Q: The target is an SRPBCC family protein from Actinomycetes: MAVSSELSAEPEKVWARAIDPSGINDELRPLMRMTVPRGLPDFGLADPEPGNIGRSWLLLFGFLPFDYDDLNIVRLEPGRSFLERSSMLSMRLWEHERTLDPLGSDRCRLTDRVAWEPRLPLPGRLFRPLVRAIFKHRHRRLRRARYASNR

The starting antibody Fv, numbered sequentially along each chain, is: VH: EVQLQQSGPGLVKPSQTLSLTCAISGDSITNDDAEWNWIRQSPSRGLEWLGRTFYNDKFINDYAVSVKSRITINPDTSKNQFSLQLNSVTPEDTAVYYCARAVGMTPRRRVLLELDVWGQGTMVTVSS VL: QAVVTQPASVSGSPGQSITISCTGTSSDVRRYYLISWYQQHPGKAPKLIIYEDSKRPSGISYRFSGSKSGNTASLTISGLQAEDEANYYCSSGGRLESFGGGTKVTVL

Predicted structure:
């Protein structure tokens, strides 16, 4: 499943926001919030390593825990894409690729591709409308966001 | 069972437009789990990815920076095919051109796509 | 510019094992990429034989194995056969799909 948007903003500024916890949570507002993984090592490197990042909790409406994401980054092209292969309470496998394609100095395309396998023995396609709605909401907020240098 | 059949002229004069077509059988160009790519191969540059088209509520195109100003990829749903146009060609564009499908590897159609099916290749020579 | 490099050629006798290297021009292969390997016989299109560093597509012989250690990925062909004589390409597999220069395998 994929959702894509063209954005009228500098690719570098879009990328910086798209991988930043505060930018990601702005996409999710007001539906939910993801916590920053507890015990995160000195991850302030300008060039992060792929690997297990840690557990991020999902909070309904910003306060009610309902799921978690054991974040694991398996590929990262700085400024261009990342691929997450994680486990969640609800999902045995959660895959998410976010890709940024420059279209010019002030234009880019951001594409989210997702795949999942539920822990319960249910067809994954039953979750498709919910997952699609969440990512359509995230993209609606991405298109409305202002990409200032300090956001 | 998925096959890609290429067609188009093998000789193009400098400054003209190179035009190739890739016909898809065993799959649909609107398959939202697949991306449709053009790659070329020359003795001097080896394998070089040129661009892709894929369907996500509408067709989206991505092009390599090296050819972005000259390339167009056109999907055609009625014929289940996609074409390559490369404008203002020079002898450096002489290569074997391939179309290829990218899909997530089975069994679960992962997000990460691999070039699993290739067309037969078309040798295109740019010469006067 | 190429993200990965390969030797120009490798040769071996029937029944031997050979290894083809794919080395990142920086630390990118270790940190950022999953490596795919393609086999190409003369006059034919490339064929995917290894993806995600070490996984084989359905229908690919177990004689082909892939690994990655540090900044170098490796394709090993065990039990070398005449039909293994071909060109082999590694690819970084990212959005900017970057192929190595290729390695010609000769079976003596």
């Amino acid at each position: 499943m994929a959702v894509s948007s063209e954005l009228s903003a500098e690719p570098e500024k879009v990328w910086a926001r798209a991988i930043d916890p505060s930018g990601i949570n702005d996409e999710l507002r007001p539906l939910m919030r993801m916590t920053v993984p507890r015990g995160l090592p000195d991850f302030g490197l300008a060039d992060p390593e792929p690997g297990n990042i840690g557990r991020s909790w999902l909070l309904l409406f910003g306060f009610l825990p309902f799921d978690y994401d054991d974040l694991n980054i398996v590929r990262l092209e700085p400024g261009r894409s990342f691929l997450e292969r994680s486990s969640m309470l609800s999902m045995r496998l959660w895959e998410h690729e976010r890709t940024l394609d420059p279209l010019g100095s002030d234009r880019c395309r951001l594409t989210d591709r997702v795949a999942w396998e539920p822990r319960l023995p249910l067809p994954g396609r039953l979750f498709r409308p919910l997952v699609r709605a969440i990512f359509k909401h995230r993209h609606r907020r991405l298109r409305r966001a202002r990409y200032a240098s300090n956001r | 069972e998925v096959q890609l059949q290429q067609s188009g002229p093998g000789l193009v004069k400098p400054s003209q437009t190179l035009s190739l077509t890739c016909a898809i059988s065993g799959d649909s160009i609107t398959n939202d789990d697949a991306e449709w790519n053009w790659i070329r191969q020359s003795p001097s540059r080896g394998l070089e990815w040129l661009g892709r088209t894929f369907y996500n509520d509408k067709f989206i195109n991505d092009y390599a920076v090296s050819v972005k100003s000259r390339i167009t990829i056109n999907p055609d749903t009625s014929k289940n095919q996609f074409s390559l146009q490369l404008n203002s060609v020079t002898p450096e564009d002489t290569a074997v051109y391939y179309c290829a499908r990218a899909v997530g590897m089975t069994p679960r159609r992962r997000v990460l796509l691999e070039l699993d099916v290739w067309g037969q290749g078309t040798m295109v020579t740019v010469s006067s | 510019q190429a993200v990965v490099t390969q030797p120009a050629s490798v040769s071996g006798s029937p029944g031997q094992s050979i290894t083809i290297s794919c080395t990142g021009t920086s630390s990118d292969v270790r940190r950022y990429y999953l490596i795919s390997w393609y086999q190409q016989h003369p006059g034919k299109a490339p064929k995917l034989i290894i993806y995600e560093d070490s996984k084989r597509p359905s229908g690919i012989s177990y004689r082909f194995s892939g690994s990655k250690s540090g900044n170098t990925a490796s394709l090993t062909i065990s039990g070398l056969q005449a039909e293994d004589e071909a060109n082999y390409y590694c690819s970084s597999g990212g959005r900017l799909e970057s192929f190595g220069g290729g390695t010609k395998v000769t079976v003596l």

All structures and outcomes here come from prediction, not from measurement.

Does mutating VL Glu52 to Pro, in CDR-L2, hurt predicted binding?

A: Yes, severely. Glu52 forms a salt bridge with the target's Arg85, and the mutant has no reliable docked structure. Proline removes the charge and constrains the backbone, and either could matter. The starting design remains the parent.

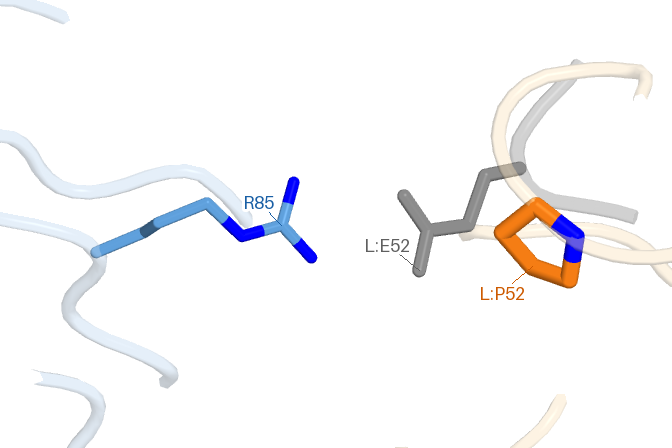
VL Glu52 to Pro beside the target's Arg85, with the old side chain gray, the new one orange and target residues blue. The close-ups each come from a single predicted structure, whose polar contacts are dashed; some don't hold up in repeat predictions, and the text doesn't count them.

Q: Verdict on VH Phe54 to Tyr with VH Val111 to Trp?

A: Highly detrimental, as predicted, with no dependable binding mode. In the parent, Phe54 of CDR-H2 only grazes the target's Arg113. Val111 of CDR-H3 nestles against the target's Leu83, Glu95, Glu97 and Arg113 through Ala115, with a backbone hydrogen bond to Glu95. Tryptophan may be too bulky there, though the mutations are not separated.

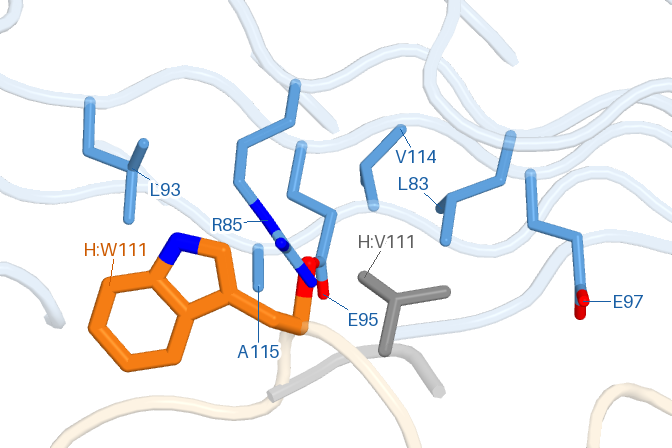
VH Val111 to Trp among the target's Leu83, Glu95, Glu97, Val114 and Ala115.

Q: What is the expected affinity change for VH Leu112 to Phe with VL Glu52 to Ala?

A: A large decrease, and again no trustworthy complex. Leu112 in CDR-H3 normally rests on the target's Leu83, where a ring might fit poorly. Losing Glu52's salt bridge, common to this and the proline mutant, is also a plausible cause.

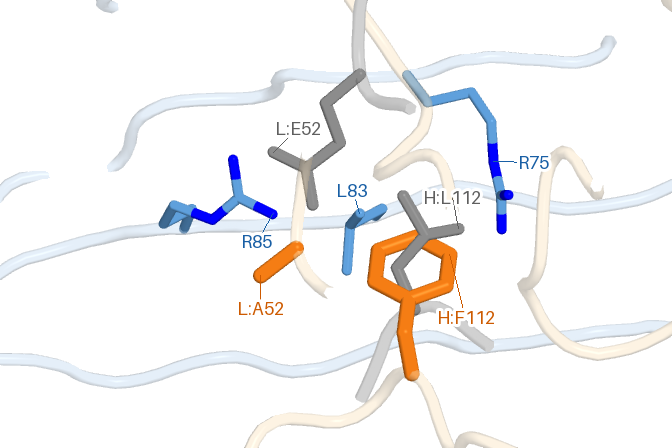
VH Leu112 to Phe and VL Glu52 to Ala near the target's Arg75, Leu83 and Arg85.

Q: How would you characterise the impact of VH Arg110 to Thr on the bound state?

A: Its predicted stability is about the same, but the antibody docks differently. This CDR-H3 arginine pairs with the target's Glu95 and touches Leu93, while lying near the like-charged Arg85. Threonine instead hydrogen-bonds to the backbone of the target's Trp116 and contacts Trp116 and Gly124, perhaps compensating. The parent stays.

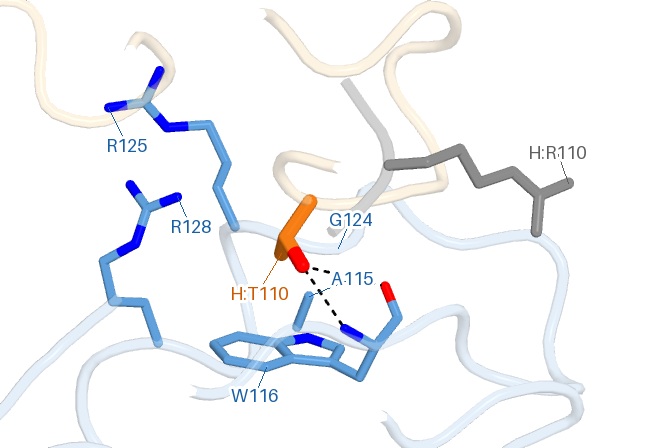
VH Arg110 to Thr near the target's Trp116 and Gly124, with the old binder laid onto the new pose.

Q: Do VL Tyr33 to Ala and VL Gly93 to Tyr hurt binding?

A: No, predicted binding is essentially unchanged, and the parent is kept. In CDR-L1, position 33 trades contact with the target's Glu77 for Arg75. In CDR-L3, position 93 loses its backbone hydrogen bond to Arg75. New links from VH Asn56 to the target's Arg128 and VH Asp62 to its Arg113 may offset that.

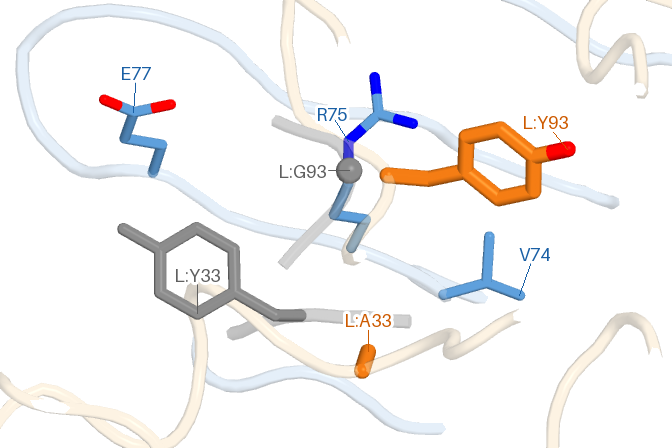
VL Tyr33 to Ala and Gly93 to Tyr by the target's Val74, Arg75 and Glu77.

Q: Verdict on VH Leu113 to Arg with VL Leu34 to Phe?

A: Beneficial in the prediction, so this becomes the parent. VL Leu34 hardly reaches the target's Val74, whereas phenylalanine lies against Val74 and Arg75. Neighbouring CDR-L1 residues gain hydrogen bonds, VL Arg31 to the target's Leu76 backbone and VL Tyr33 to Glu77. VH position 113, previously without a stable contact, now touches the target's Arg113 despite their matching charges. A better-seated CDR-L1 may explain the gain, but neither mutation is tested alone.

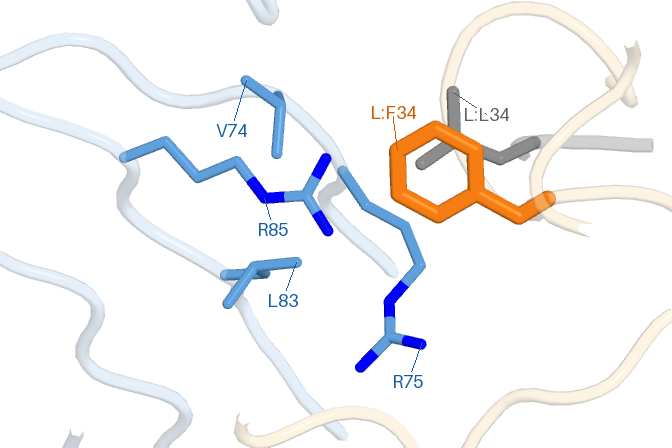
VL Leu34 to Phe beside the target's Val74 and Arg75.

Q: What is the expected affinity change for VH Phe54 to Trp?

A: An increase, making this the new parent. Phenylalanine only brushes the target's Arg113, while tryptophan packs against both Thr111 and Arg113. The larger ring probably fills spare room over that strand.

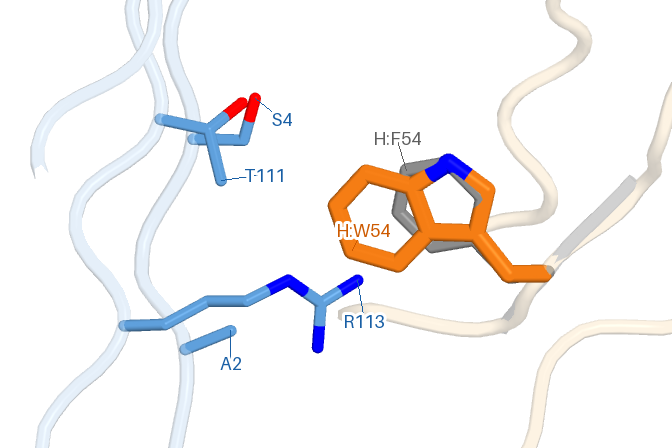
VH Phe54 to Trp against the target's Thr111 and Arg113.

Q: How do VH Glu35 to Asp and VL Glu52 to Tyr affect the bound state?

A: It is predicted to be greatly destabilised. The shorter acid in CDR-H1 keeps its salt bridge to the target's Arg113, although VH Trp54 loses contact with that arginine. Tyrosine gives up the bridge to the target's Arg85 and finds no lasting partner. Every Glu52 replacement so far fares badly, suggesting its charge matters, though this mutant cannot apportion blame.

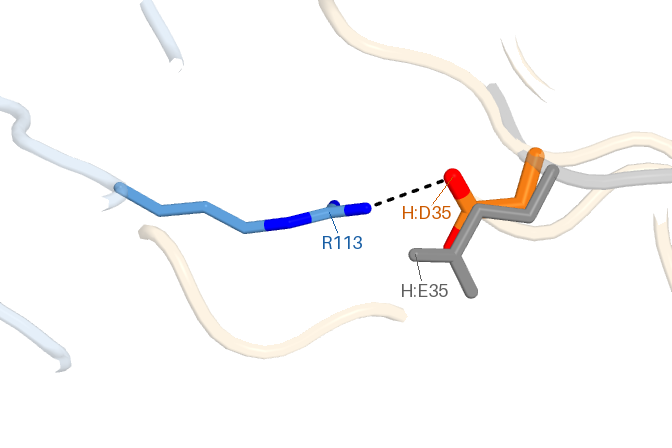
VH Glu35 to Asp beside the target's Arg113.

Q: Does VH Asn56 to Asp hurt binding?

A: Yes, predicted binding falls sharply. Like asparagine, the aspartate in CDR-H2 touches the target's Ala2, and it adds a hydrogen bond to Ser4's backbone and a salt bridge to Arg132. These apparent gains leave the result unexplained.

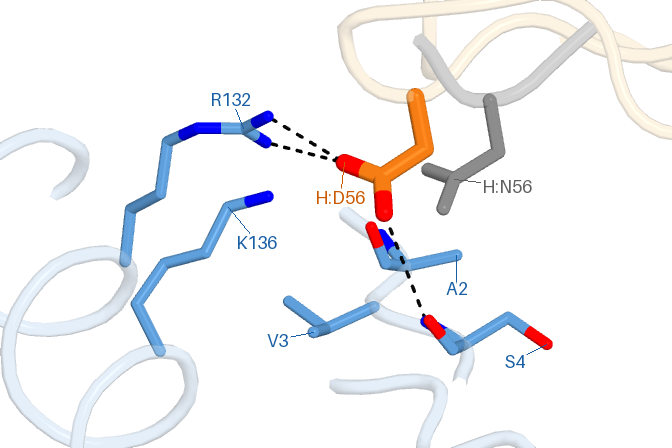
VH Asn56 to Asp near the target's Ala2, Ser4 and Arg132.

Q: Verdict on VH Trp54 to Phe with VL Phe34 to Leu?

A: Strongly detrimental, by prediction. Both are reversions: VH position 54 keeps the target's Arg113 but loses Thr111, and VL position 34 shifts from Arg75 to Val74. VL Tyr32 and Tyr33 also lose interactions with the target's Glu77. VH Arg113 is still present, so it seems unable to sustain the improvement alone.

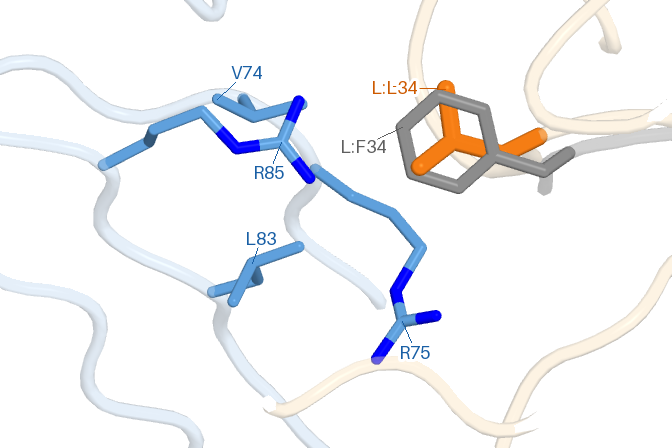
VL Phe34 to Leu near the target's Val74 and Arg75.

Q: What is the expected affinity change for VH Ile60 to Leu with VL Tyr33 to Asn?

A: A steep decrease. Leucine preserves CDR-H2's contact with the target's Arg109. Asparagine loses tyrosine's hydrogen bond and packing with the target's Glu77, and VL Arg95 now sits near the like-charged Arg109. The lost Glu77 contact is a suspect, but alanine at VL position 33 is tolerated in a different background, so the cause is uncertain.

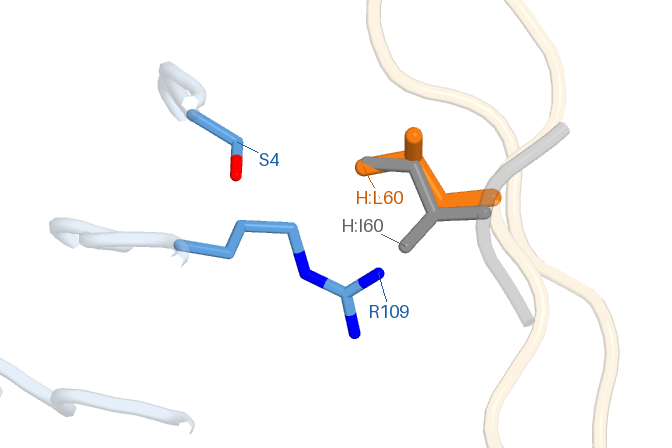
VH Ile60 to Leu by the target's Ser4 and Arg109.

Q: What do VH Ile60 to Arg and VL Arg31 to Ser do to the bound state?

A: They destabilise it in the model. The new arginine still touches the target's Arg109 and reaches Ser4, but brings two positive charges together. Serine forfeits Arg31's salt bridges to the target's Asp47 and Glu49, and VL Arg30 loses Glu49 too. Either electrostatic change could be responsible.

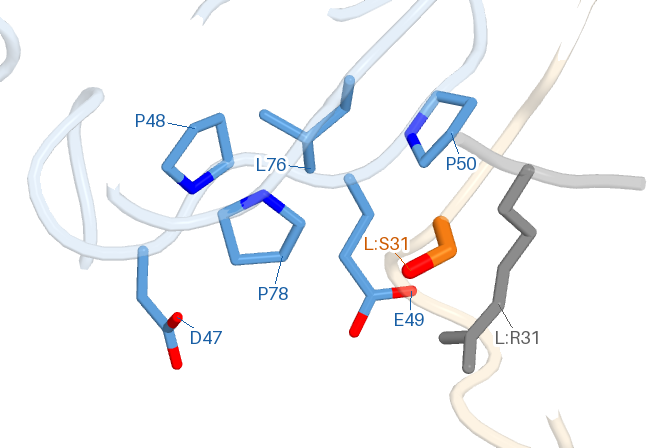
VL Arg31 to Ser facing the target's Asp47, Glu49, Pro50 and Leu76.

Q: Does VL Gly94 to Glu hurt binding?

A: Yes, it is predicted to weaken it. Glycine in CDR-L3 scarcely meets the target's Arg75. Glutamate makes a salt bridge with it but also approaches the target's Glu77 and Glu97, whose repulsion may outweigh the gain.

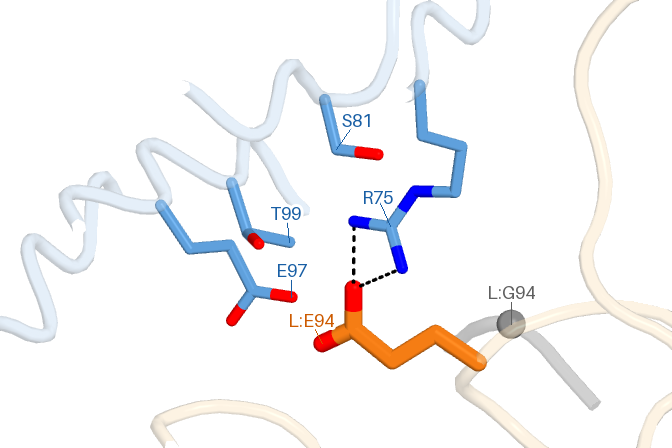
VL Gly94 to Glu near the target's Arg75 and Glu97.

Q: Verdict on VL Tyr32 to Lys with VL Phe34 to Lys?

A: Detrimental, according to the prediction. Tyr32 hydrogen-bonds to the target's Asp47 and covers Leu76 through Pro78, which lysine merely skims. Position 34 slips from the target's Arg75 to Val74, and VL Tyr33 lets go of Glu77. Flexible, charged chains seem poor substitutes for these rings.

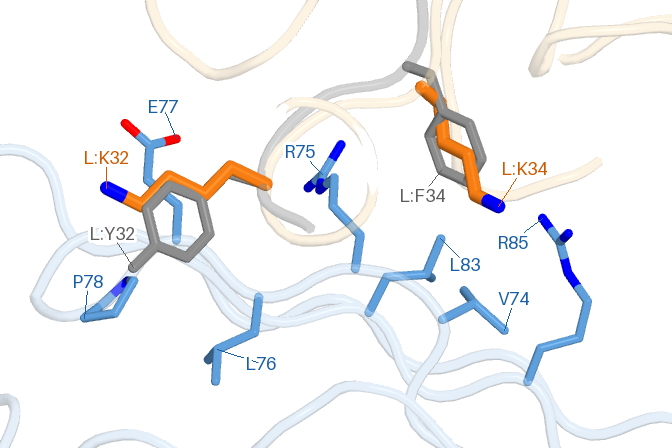
VL Tyr32 to Lys and Phe34 to Lys along the target's Val74 through Pro78.

Q: Which design comes out best?

A: The one carrying VH Phe54 to Trp, VH Leu113 to Arg and VL Leu34 to Phe. It is predicted to bind far better than the start, with a confidently modelled interface: VH: EVQLQQSGPGLVKPSQTLSLTCAISGDSITNDDAEWNWIRQSPSRGLEWLGRTWYNDKFINDYAVSVKSRITINPDTSKNQFSLQLNSVTPEDTAVYYCARAVGMTPRRRVLRELDVWGQGTMVTVSS VL: QAVVTQPASVSGSPGQSITISCTGTSSDVRRYYFISWYQQHPGKAPKLIIYEDSKRPSGISYRFSGSKSGNTASLTISGLQAEDEANYYCSSGGRLESFGGGTKVTVL

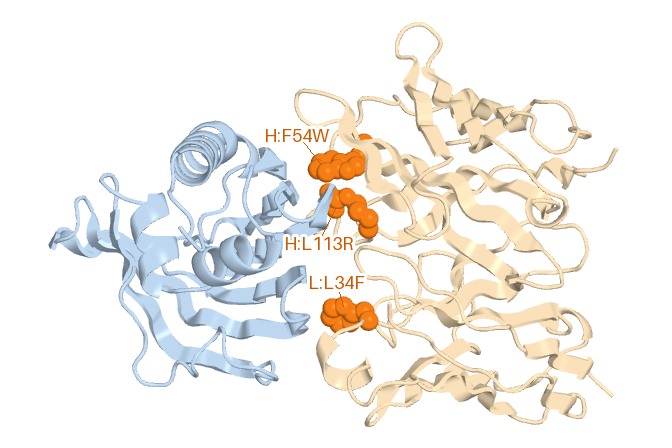
The final complex, target pale blue and binder pale orange, with side chains that differ from the start as orange spheres.

Q: What does this target want from a binder?

A: The predictions favor aromatic packing: VH Trp54 over the target's Thr111 and Arg113, and VL Tyr32, Tyr33 and Phe34 along its Arg75 through Pro78. They favor keeping the aliphatic VH Val111 and Leu112 against the strands bearing the target's Glu95 and Leu83. Charges are best matched, with VL Glu52 at the target's Arg85, VH Glu35 at its Arg113, and VL Arg31 at its Asp47 and Glu49. Only VH position 54 has a gain traced to one mutation, and several other preferences rest on paired changes.

The predictions argue against replacing VL Glu52, putting lysines in place of the CDR-L1 rings, and probably enlarging VH Val111. They also disfavor acids at VH position 56 and VL position 94, even though each adds a salt bridge.